Student: The target is a ribosomal subunit interface protein from Bacteria division TA06, possibly just one domain of it: MKINITARHFDLTSALKEYIEETLTKLERFSNHLIEAHVILEKEGYRHIAEMVLHVNRSTLMAKEESDDMYMAADRAAEKLEKQIKRYEERLKDERHRAGSRNKETQGRR

The starting binder is a nanobody: QVQLVESGGGLVQAGGSLRLSCAASGSIGRILAMGWYRQAPGKERELVAAITSRGSTDYADSVKGRFTISRDNAKNTVYLQMNSLKPEDTAVYYCNFHTRPPSSYSSGVYSYWGKGTPVTVSS

Predicted complex (target, then binder):
Amino acid sequence: MKINITARHFDLTSALKEYIEETLTKLERFSNHLIEAHVILEKEGYRHIAEMVLHVNRSTLMAKEESDDMYMAADRAAEKLEKQIKRYEERLKDERHRAGSRNKETQGRR
Amino acid sequence: QVQLVESGGGLVQAGGSLRLSCAASGSIGRILAMGWYRQAPGKERELVAAITSRGSTDYADSVKGRFTISRDNAKNTVYLQMNSLKPEDTAVYYCNFHTRPPSSYSSGVYSYWGKGTPVTVSS
């Protein structure tokens, strides 16, 4: 998937960029439907905010987390996306199962 | 229990050099990134230098060309070589490690901070 990172009110380091890119790239092990992630990182004093918008087939997933450490905020946001990806994939699996059952029933009547 | 211990700080004249070390004690897990931050009196803590597990480095503009971050993987230790020191570099220097458990992909990040080592650069 494509990853875009925007940092507001602080300089994005290579360390943090590499961490976020690696973390988000690993989410592809849970789905091959991931298209693009938009990451907005913002520092407000000691508050570090990571917002992630993940475009998948037919849907958009998002997480926004806050910590006193930007790595932890990003990690928590990515963890929430992982859970949402797994739920999304389970819904697709269920839809394919129900569609397969309807197709078999329809074929048997034709 | 994990502790980060900084050493190598002290008083030095402008133009001098210091080498900071930070070592982890205890079981720290898998290191993702290490960094040095500093805080001068009345100022917010700021990033000085960071190094990734891949060896990529970043430096604050104010220290580029004068400071070098490095690591010793076998000792779980990060170093900061500080050359051409200026009075503006006077601060307490803190090391920071980010780690994760072996079984985690996008979760389980831990952040550890040292207690700090003071650096004073006199004119």

Where do they meet?

Tutor: On the target, the site spans helical residues from Ser14 to Lys26 and from Tyr71 to Asp75, plus loop residues Leu12, Thr13 and Asp69. Numbering runs sequentially along each chain, without an antibody scheme. Every structure and every gain, loss or tie here is a computational estimate, not a measurement. Each round edits the parent, the best design so far.

Student: The first round pairs D58V with S106D. The binder's Asp58, in CDR2, lies against the target's Thr13 and Ser14 and hydrogen-bonds to Ser14, backbone included. Ser106, in CDR3, only grazes the target's Glu82.

Tutor: The pair ranks far lower, with no reliable binding arrangement. Valine cannot make those hydrogen bonds, and Asp106 might repel Glu82, so either could be responsible.

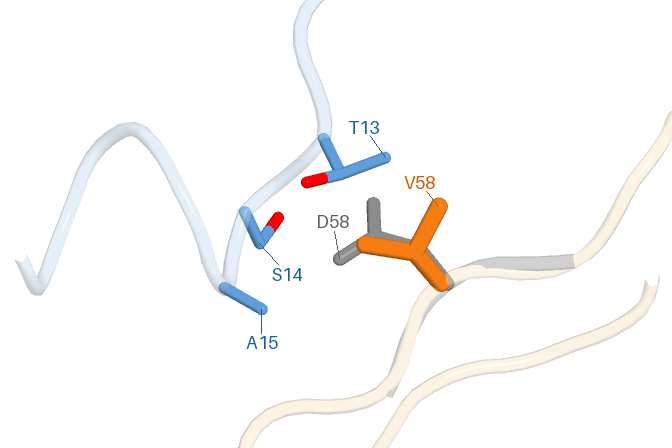
D58V near Thr13, Ser14 and Ala15, with the old side chain gray, the new one orange and target residues blue. These views use one predicted model apiece and draw its polar contacts as dashes; the text follows the consensus of the predictions, so the two can differ.

Student: What about L32I with S111Y? Leu32 in CDR1 rests on the target's Tyr19, and Ser111 in CDR3 hydrogen-bonds to its Asp69.

Tutor: Together they are expected to help, and both enter the parent. Ile32 stays on Tyr19, while Tyr111 keeps the bond and also packs against Asp69. The binder's Arg54 gains a salt bridge to the target's Glu21, though its His98 loses a bond to Asp69. Neither edit can be credited separately.

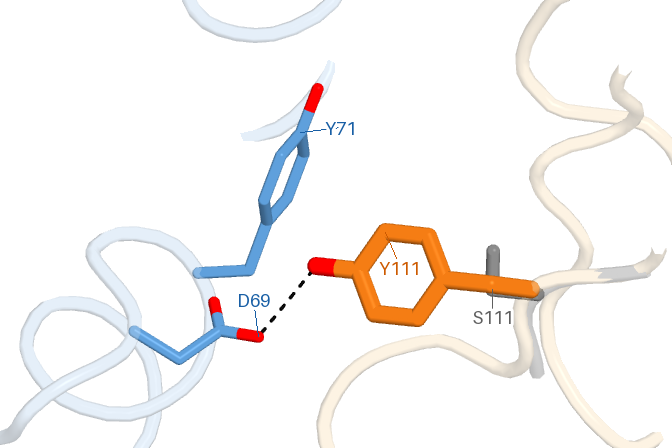
S111Y beside the target's Asp69 and Tyr71.

Student: Next is T52S alone. Thr52 in CDR2 touches the target's Ser14, Ala15 and Glu18, and hydrogen-bonds to Glu18.

Tutor: It ranks higher and is carried forward. Ser52 retains the Glu18 bond and the Ala15 contact. The binder shifts, bringing its Ala33 onto the target's Tyr71 and restoring the His98 bond to Asp69, while the Arg54 bridge goes. Dropping a methyl but keeping the hydroxyl probably lets the loop sit more comfortably.

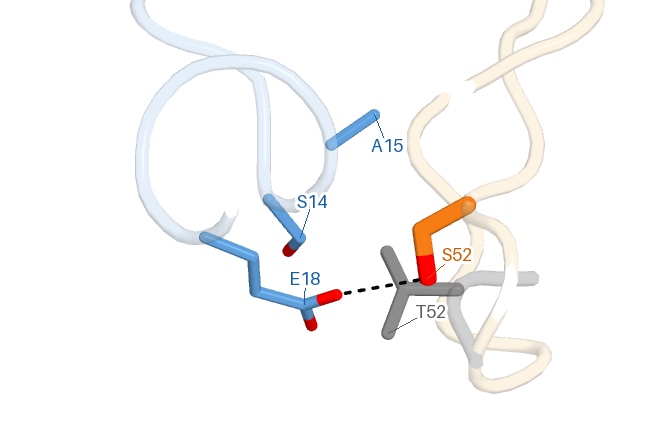
T52S with the target's Ser14, Ala15 and Glu18.

Student: Then come A50K in CDR2 and G108L in CDR3. Ala50 just brushes the target's Thr13, and Gly108 its Tyr19 and Asp75.

Tutor: These are predicted to be very harmful. Lys50 reaches the target's Tyr71, Leu108 skims its Glu79, and the binder moves, losing Asp58's bonds to Ser14. Added bulk at either position may push it out of place.

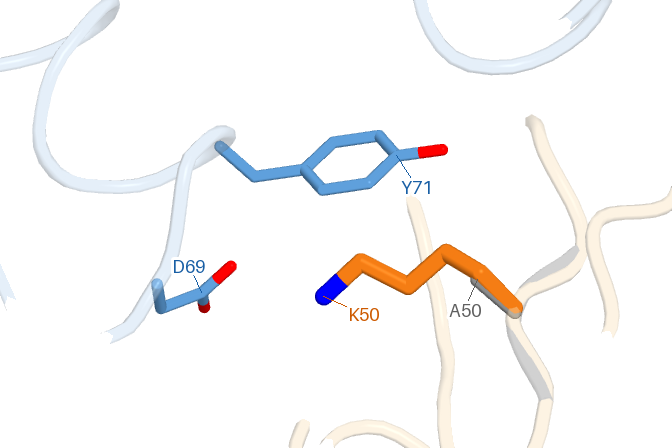
A50K near the target's Asp69 and Tyr71.

Student: And S52Q with G108N? Ser52 contacts Ala15 and bonds to Glu18, while Gly108 remains at the fringe.

Tutor: The design ranks much lower, and no dependable complex emerges. Glutamine may be too long for the space by Ala15, though losing the flexible glycine could also matter.

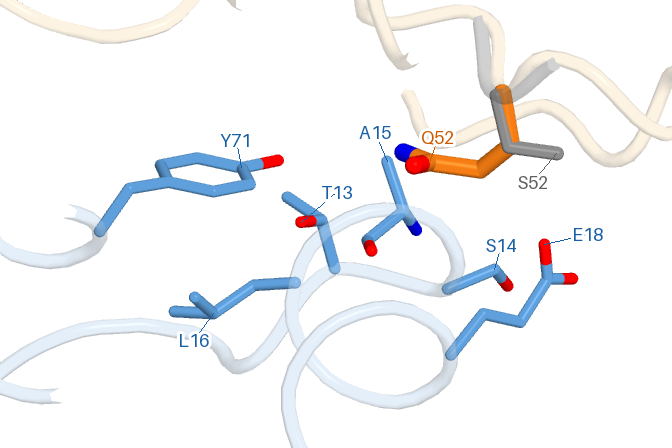
S52Q among the target's Ser14, Ala15, Glu18 and Tyr71.

Student: How does S56G fare? Ser56 is another CDR2 residue hydrogen-bonded to Glu18.

Tutor: It is expected to hurt badly. Gly56 merely grazes Ser14, and the binder's Val109 loses its packing on the target's Met72. This lone edit suggests that the bond to Glu18 matters, although glycine may also loosen the loop.

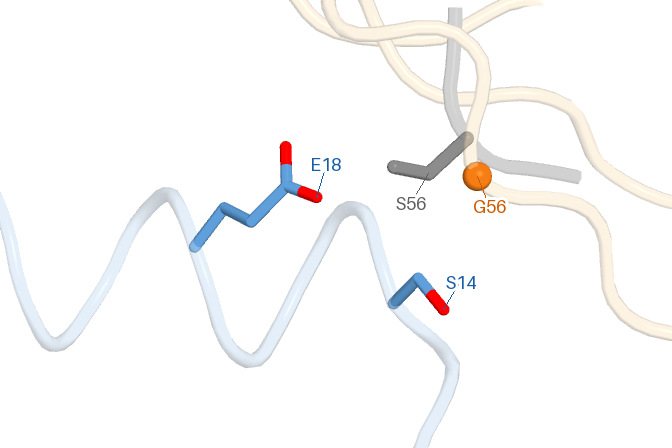
S56G near the target's Ser14 and Glu18.

Student: Now D58E and G108I. Asp58 holds Thr13 and Ser14, and Gly108 has only glancing contacts.

Tutor: This ranks far below the parent, without a trustworthy pose. Glutamate keeps the charge, but its extra carbon could misplace the bonds to Ser14. A branched residue at 108 is an equally possible cause.

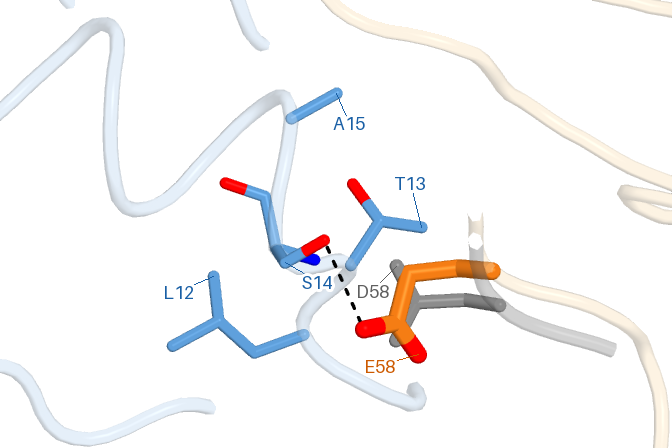
D58E beside the target's Leu12, Thr13, Ser14 and Ala15.

Student: What does S52L do by itself, replacing the serine that meets Ala15 and Glu18?

Tutor: It is predicted to be harmful. Leu52 packs against Ala15, Glu18 and Tyr19 but cannot hydrogen-bond through its side chain. The binder shifts, Ala33 leaves Tyr71, and Asp58 loses the Ser14 backbone. Broader packing apparently does not replace a small polar fit.

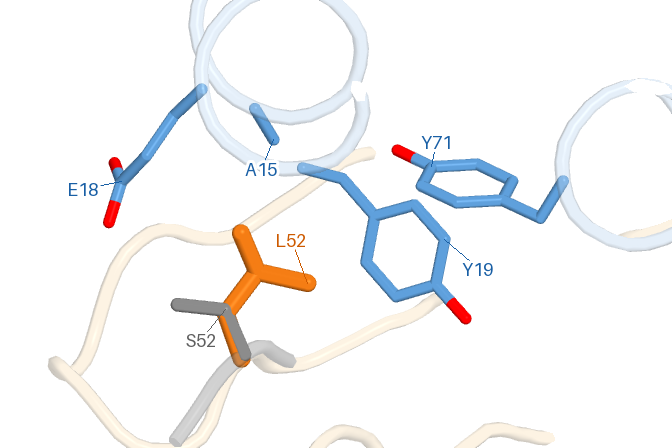
S52L with the target's Ala15, Glu18, Tyr19 and Tyr71.

Student: The next round combines I32P and S52Q. Ile32 currently lies on Tyr19 and Tyr71, and Ser52 still bonds to Glu18.

Tutor: They are expected to hurt severely, and the binder finds no convincing placement. Proline could distort CDR1. Gln52 has now accompanied this result with different partners, which makes it suspect without isolating it.

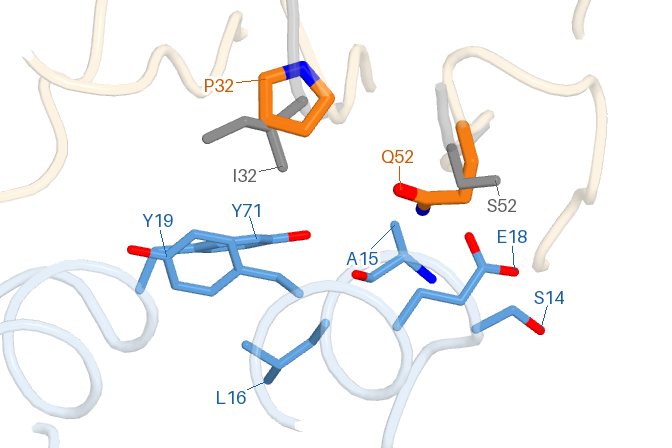
S52Q and I32P near the target's Ala15, Glu18, Tyr19 and Tyr71.

Student: What of H98F with Y111H, both in CDR3? His98 bonds to Asp69 and packs against it and Tyr71. Tyr111 now bonds to the target's Asp68 and touches Asp69 and Met72.

Tutor: The pair ranks much lower. Phe98 lies on Tyr19 and Tyr71, His111 bonds to Asp69, and Val109 comes off Tyr71. Phenylalanine's ring offers Asp69 no hydrogen bond, a plausible cost, but the edits cannot be separated.

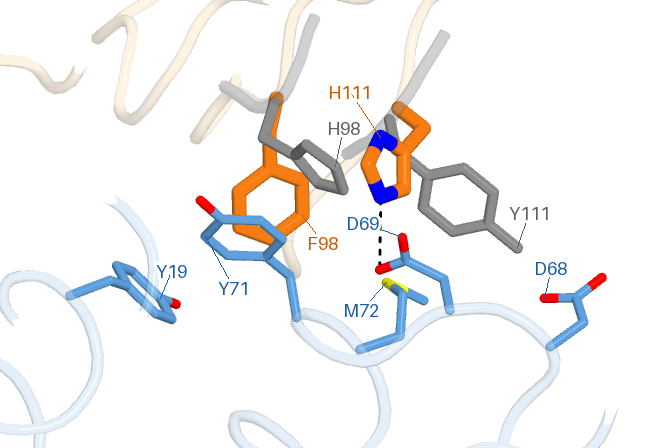
H98F and Y111H with the target's Tyr19, Asp68, Asp69, Tyr71 and Met72.

Student: Then D58F with R100K. Asp58 has its bonds to Ser14, and Arg100 in CDR3 sits near the target's similarly charged Lys26.

Tutor: They are predicted to be harmless, with no gain, so the parent stays. Phe58 packs on the target's Asp11 and Thr13, and the backbone of the binder's Thr57 bonds to Ser14. Lys100 bonds to Tyr19 and forms a salt bridge with Asp75, while Val109 leaves Tyr71 and Met72. Gains may offset losses, so Asp58 is replaceable, at least in this combination.

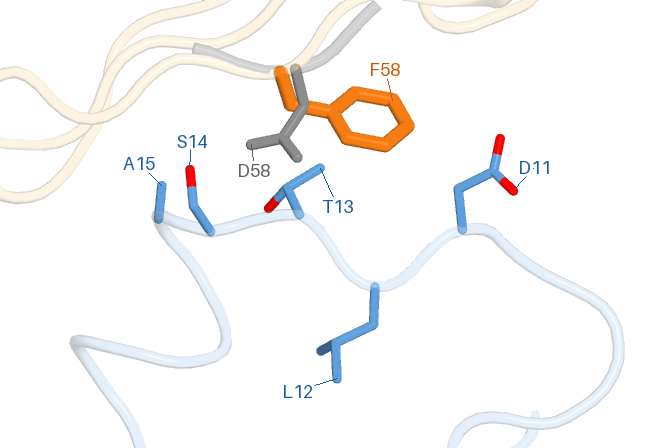
D58F near the target's Asp11, Thr13 and Ser14.

Student: How about S52P with S56G? Both serines hydrogen-bond to Glu18.

Tutor: That ranks far lower, and no credible pose is found. Both hydroxyls are gone, which likely weakens the hold on Glu18. S56G was already costly alone, so proline's share is unknown.

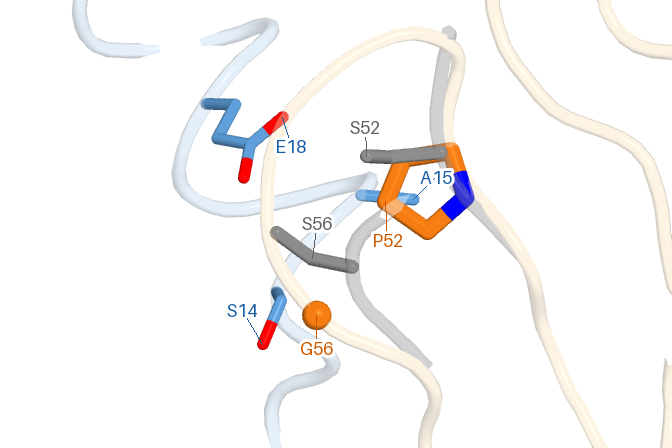
S52P and S56G by the target's Ser14, Ala15 and Glu18.

Student: Next are I32W and H98Y. Ile32 touches Tyr19 and Tyr71, and His98 engages Asp69 and Tyr71.

Tutor: The combination is expected to hurt. Trp32 spreads across the target's Glu18, Tyr19 and Glu22 and bonds to the Ala15 backbone. Tyr98 preserves histidine's contacts, but Ala33 loses Tyr71. Larger rings might disturb the fit, though the contacts do not clearly explain the drop.

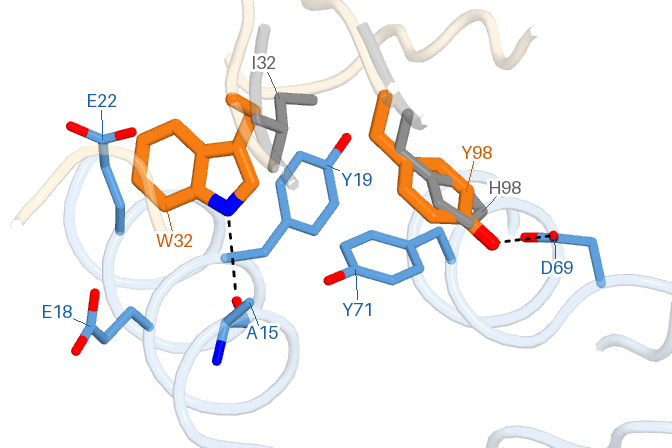
I32W and H98Y with the target's Ala15, Glu18, Tyr19, Glu22, Asp69 and Tyr71.

Student: And S56N with Y111S? Ser56 bonds to Glu18, while Tyr111 bonds to Asp68 and lies against Asp69 and Met72.

Tutor: This is predicted to be helpful and becomes the parent. Asn56 maintains the Glu18 bond, the restored Ser111 bonds to Asp69, and Arg54 gains a salt bridge to Glu18. Better polar pairing around that glutamate may be the reason, though neither edit is isolated. Tyr111 appears unnecessary here.

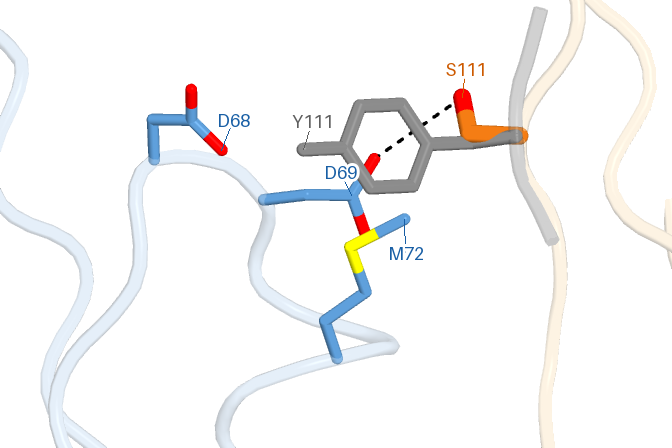
Y111S near the target's Asp68, Asp69 and Met72.

Student: What happens with G108K and V109N? Gly108 skims Asp75, and Val109 in CDR3 nestles against Tyr19, Tyr71, Met72 and Asp75.

Tutor: They rank much lower. Lys108 only brushes Met72 and Asp75, Asn109 retains just Tyr71, and His98 stops packing on Asp69. A polar amide probably suits this largely hydrophobic patch less well than valine, although the glycine is replaced too.

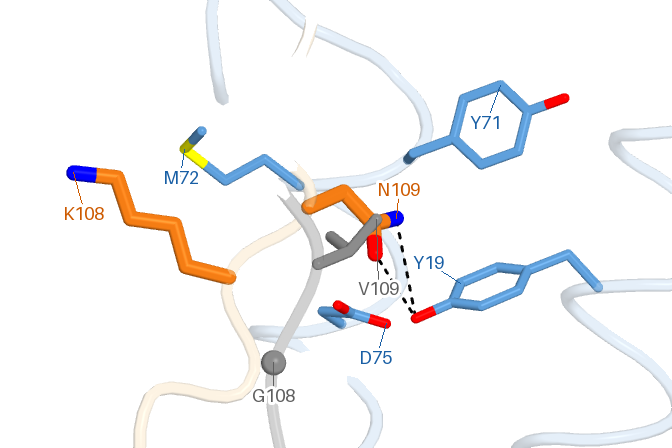
V109N and G108K with the target's Tyr19, Tyr71, Met72 and Asp75.

Student: Now T57I in CDR2 and S107G in CDR3. Thr57 hardly reaches Ser14, and Ser107 has no lasting target contact.

Tutor: The design ranks about level with the parent, which is retained. Ile57 makes no consistent contact and Gly107 only grazes Asp75, so both side chains seem peripheral.

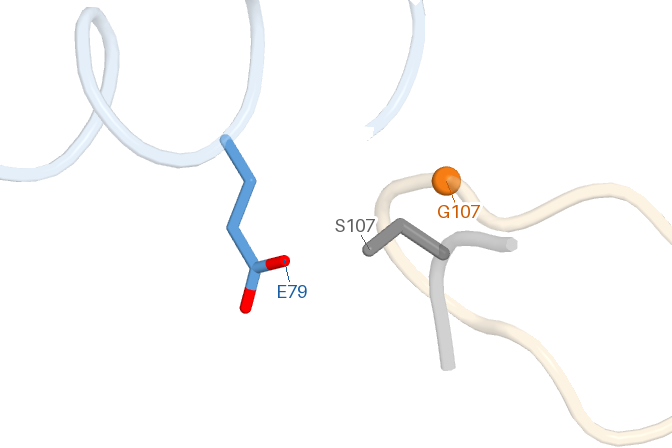
S107G near the target's Glu79.

Student: What about I51L with R100S? Ile51 in CDR2 brushes Ala15. Arg100 now hydrogen-bonds to the target's Thr23, still close to Lys26.

Tutor: They are expected to make little difference and are not kept. Leu51 still brushes Ala15, and Ser100 has no stable contact. Losing the bond may be balanced by relief from charge repulsion, or both may matter little.

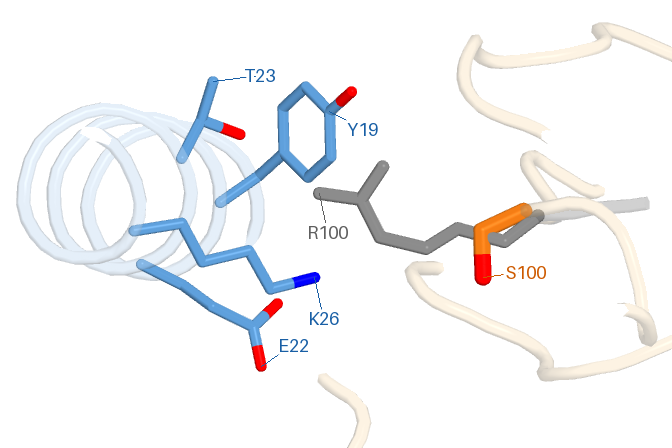
R100S with the target's Tyr19, Glu22, Thr23 and Lys26.

Student: And T57A alone, given threonine's faint contact with Ser14?

Tutor: It is predicted to be neutral, leaving the parent in place. Ala57, like Ile57, has no persistent contact, so this side chain probably contributes little.

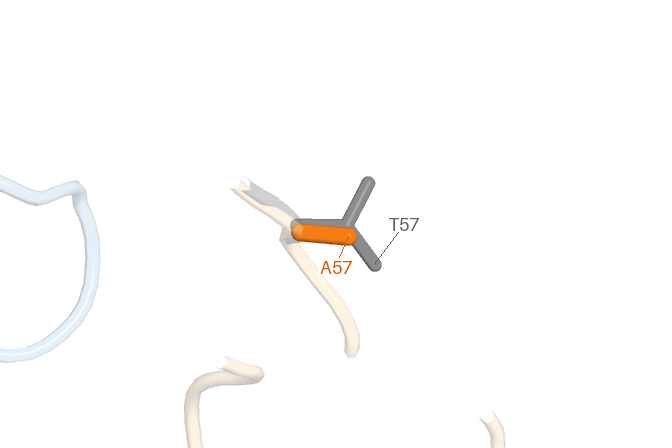
T57A, with no target residue near enough to be drawn.

Student: Which design comes out best overall?

Tutor: The one carrying L32I, T52S and S56N, with position 111 back at serine. It ranks far higher than the start and has a confidently modelled interface, though real binding is unknown. Its sequence is: QVQLVESGGGLVQAGGSLRLSCAASGSIGRIIAMGWYRQAPGKERELVAAISSRGNTDYADSVKGRFTISRDNAKNTVYLQMNSLKPEDTAVYYCNFHTRPPSSYSSGVYSYWGKGTPVTVSS

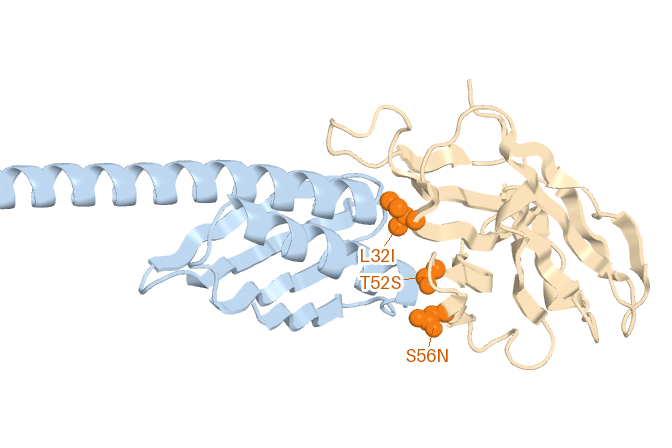
The whole final complex, with the target pale blue, the binder pale orange and side chains that differ from the start as orange spheres.

Student: So what does this target want from a binder?

Tutor: The predictions favor compact hydrogen-bond donors around the target's Glu18: the binder's Ser52 and Asn56, supported by a salt bridge from Arg54. The clearest evidence comes from single edits, where serine beats threonine and leucine at 52, and glycine at 56 is very costly.

They also favor moderately sized hydrophobic residues, with the binder's Ile32 on the target's Tyr19 and Val109 against Tyr19, Tyr71, Met72 and Asp75. The binder's His98 and Ser111 supply hydrogen bonds to the target's Asp69, and Asp58 to its Ser14, although Phe58 is tolerated alongside Lys100. Binder positions 51, 57, 100 and 107 accept the changes tried.

Avoid bulk at 52 and bare glycine at 56. On weaker evidence from paired edits, be wary of proline or tryptophan at 32, lysine at 50, valine or glutamate at 58, larger rings at 98, a polar residue at 109, and replacing Gly108, since every design that does so ranks far lower.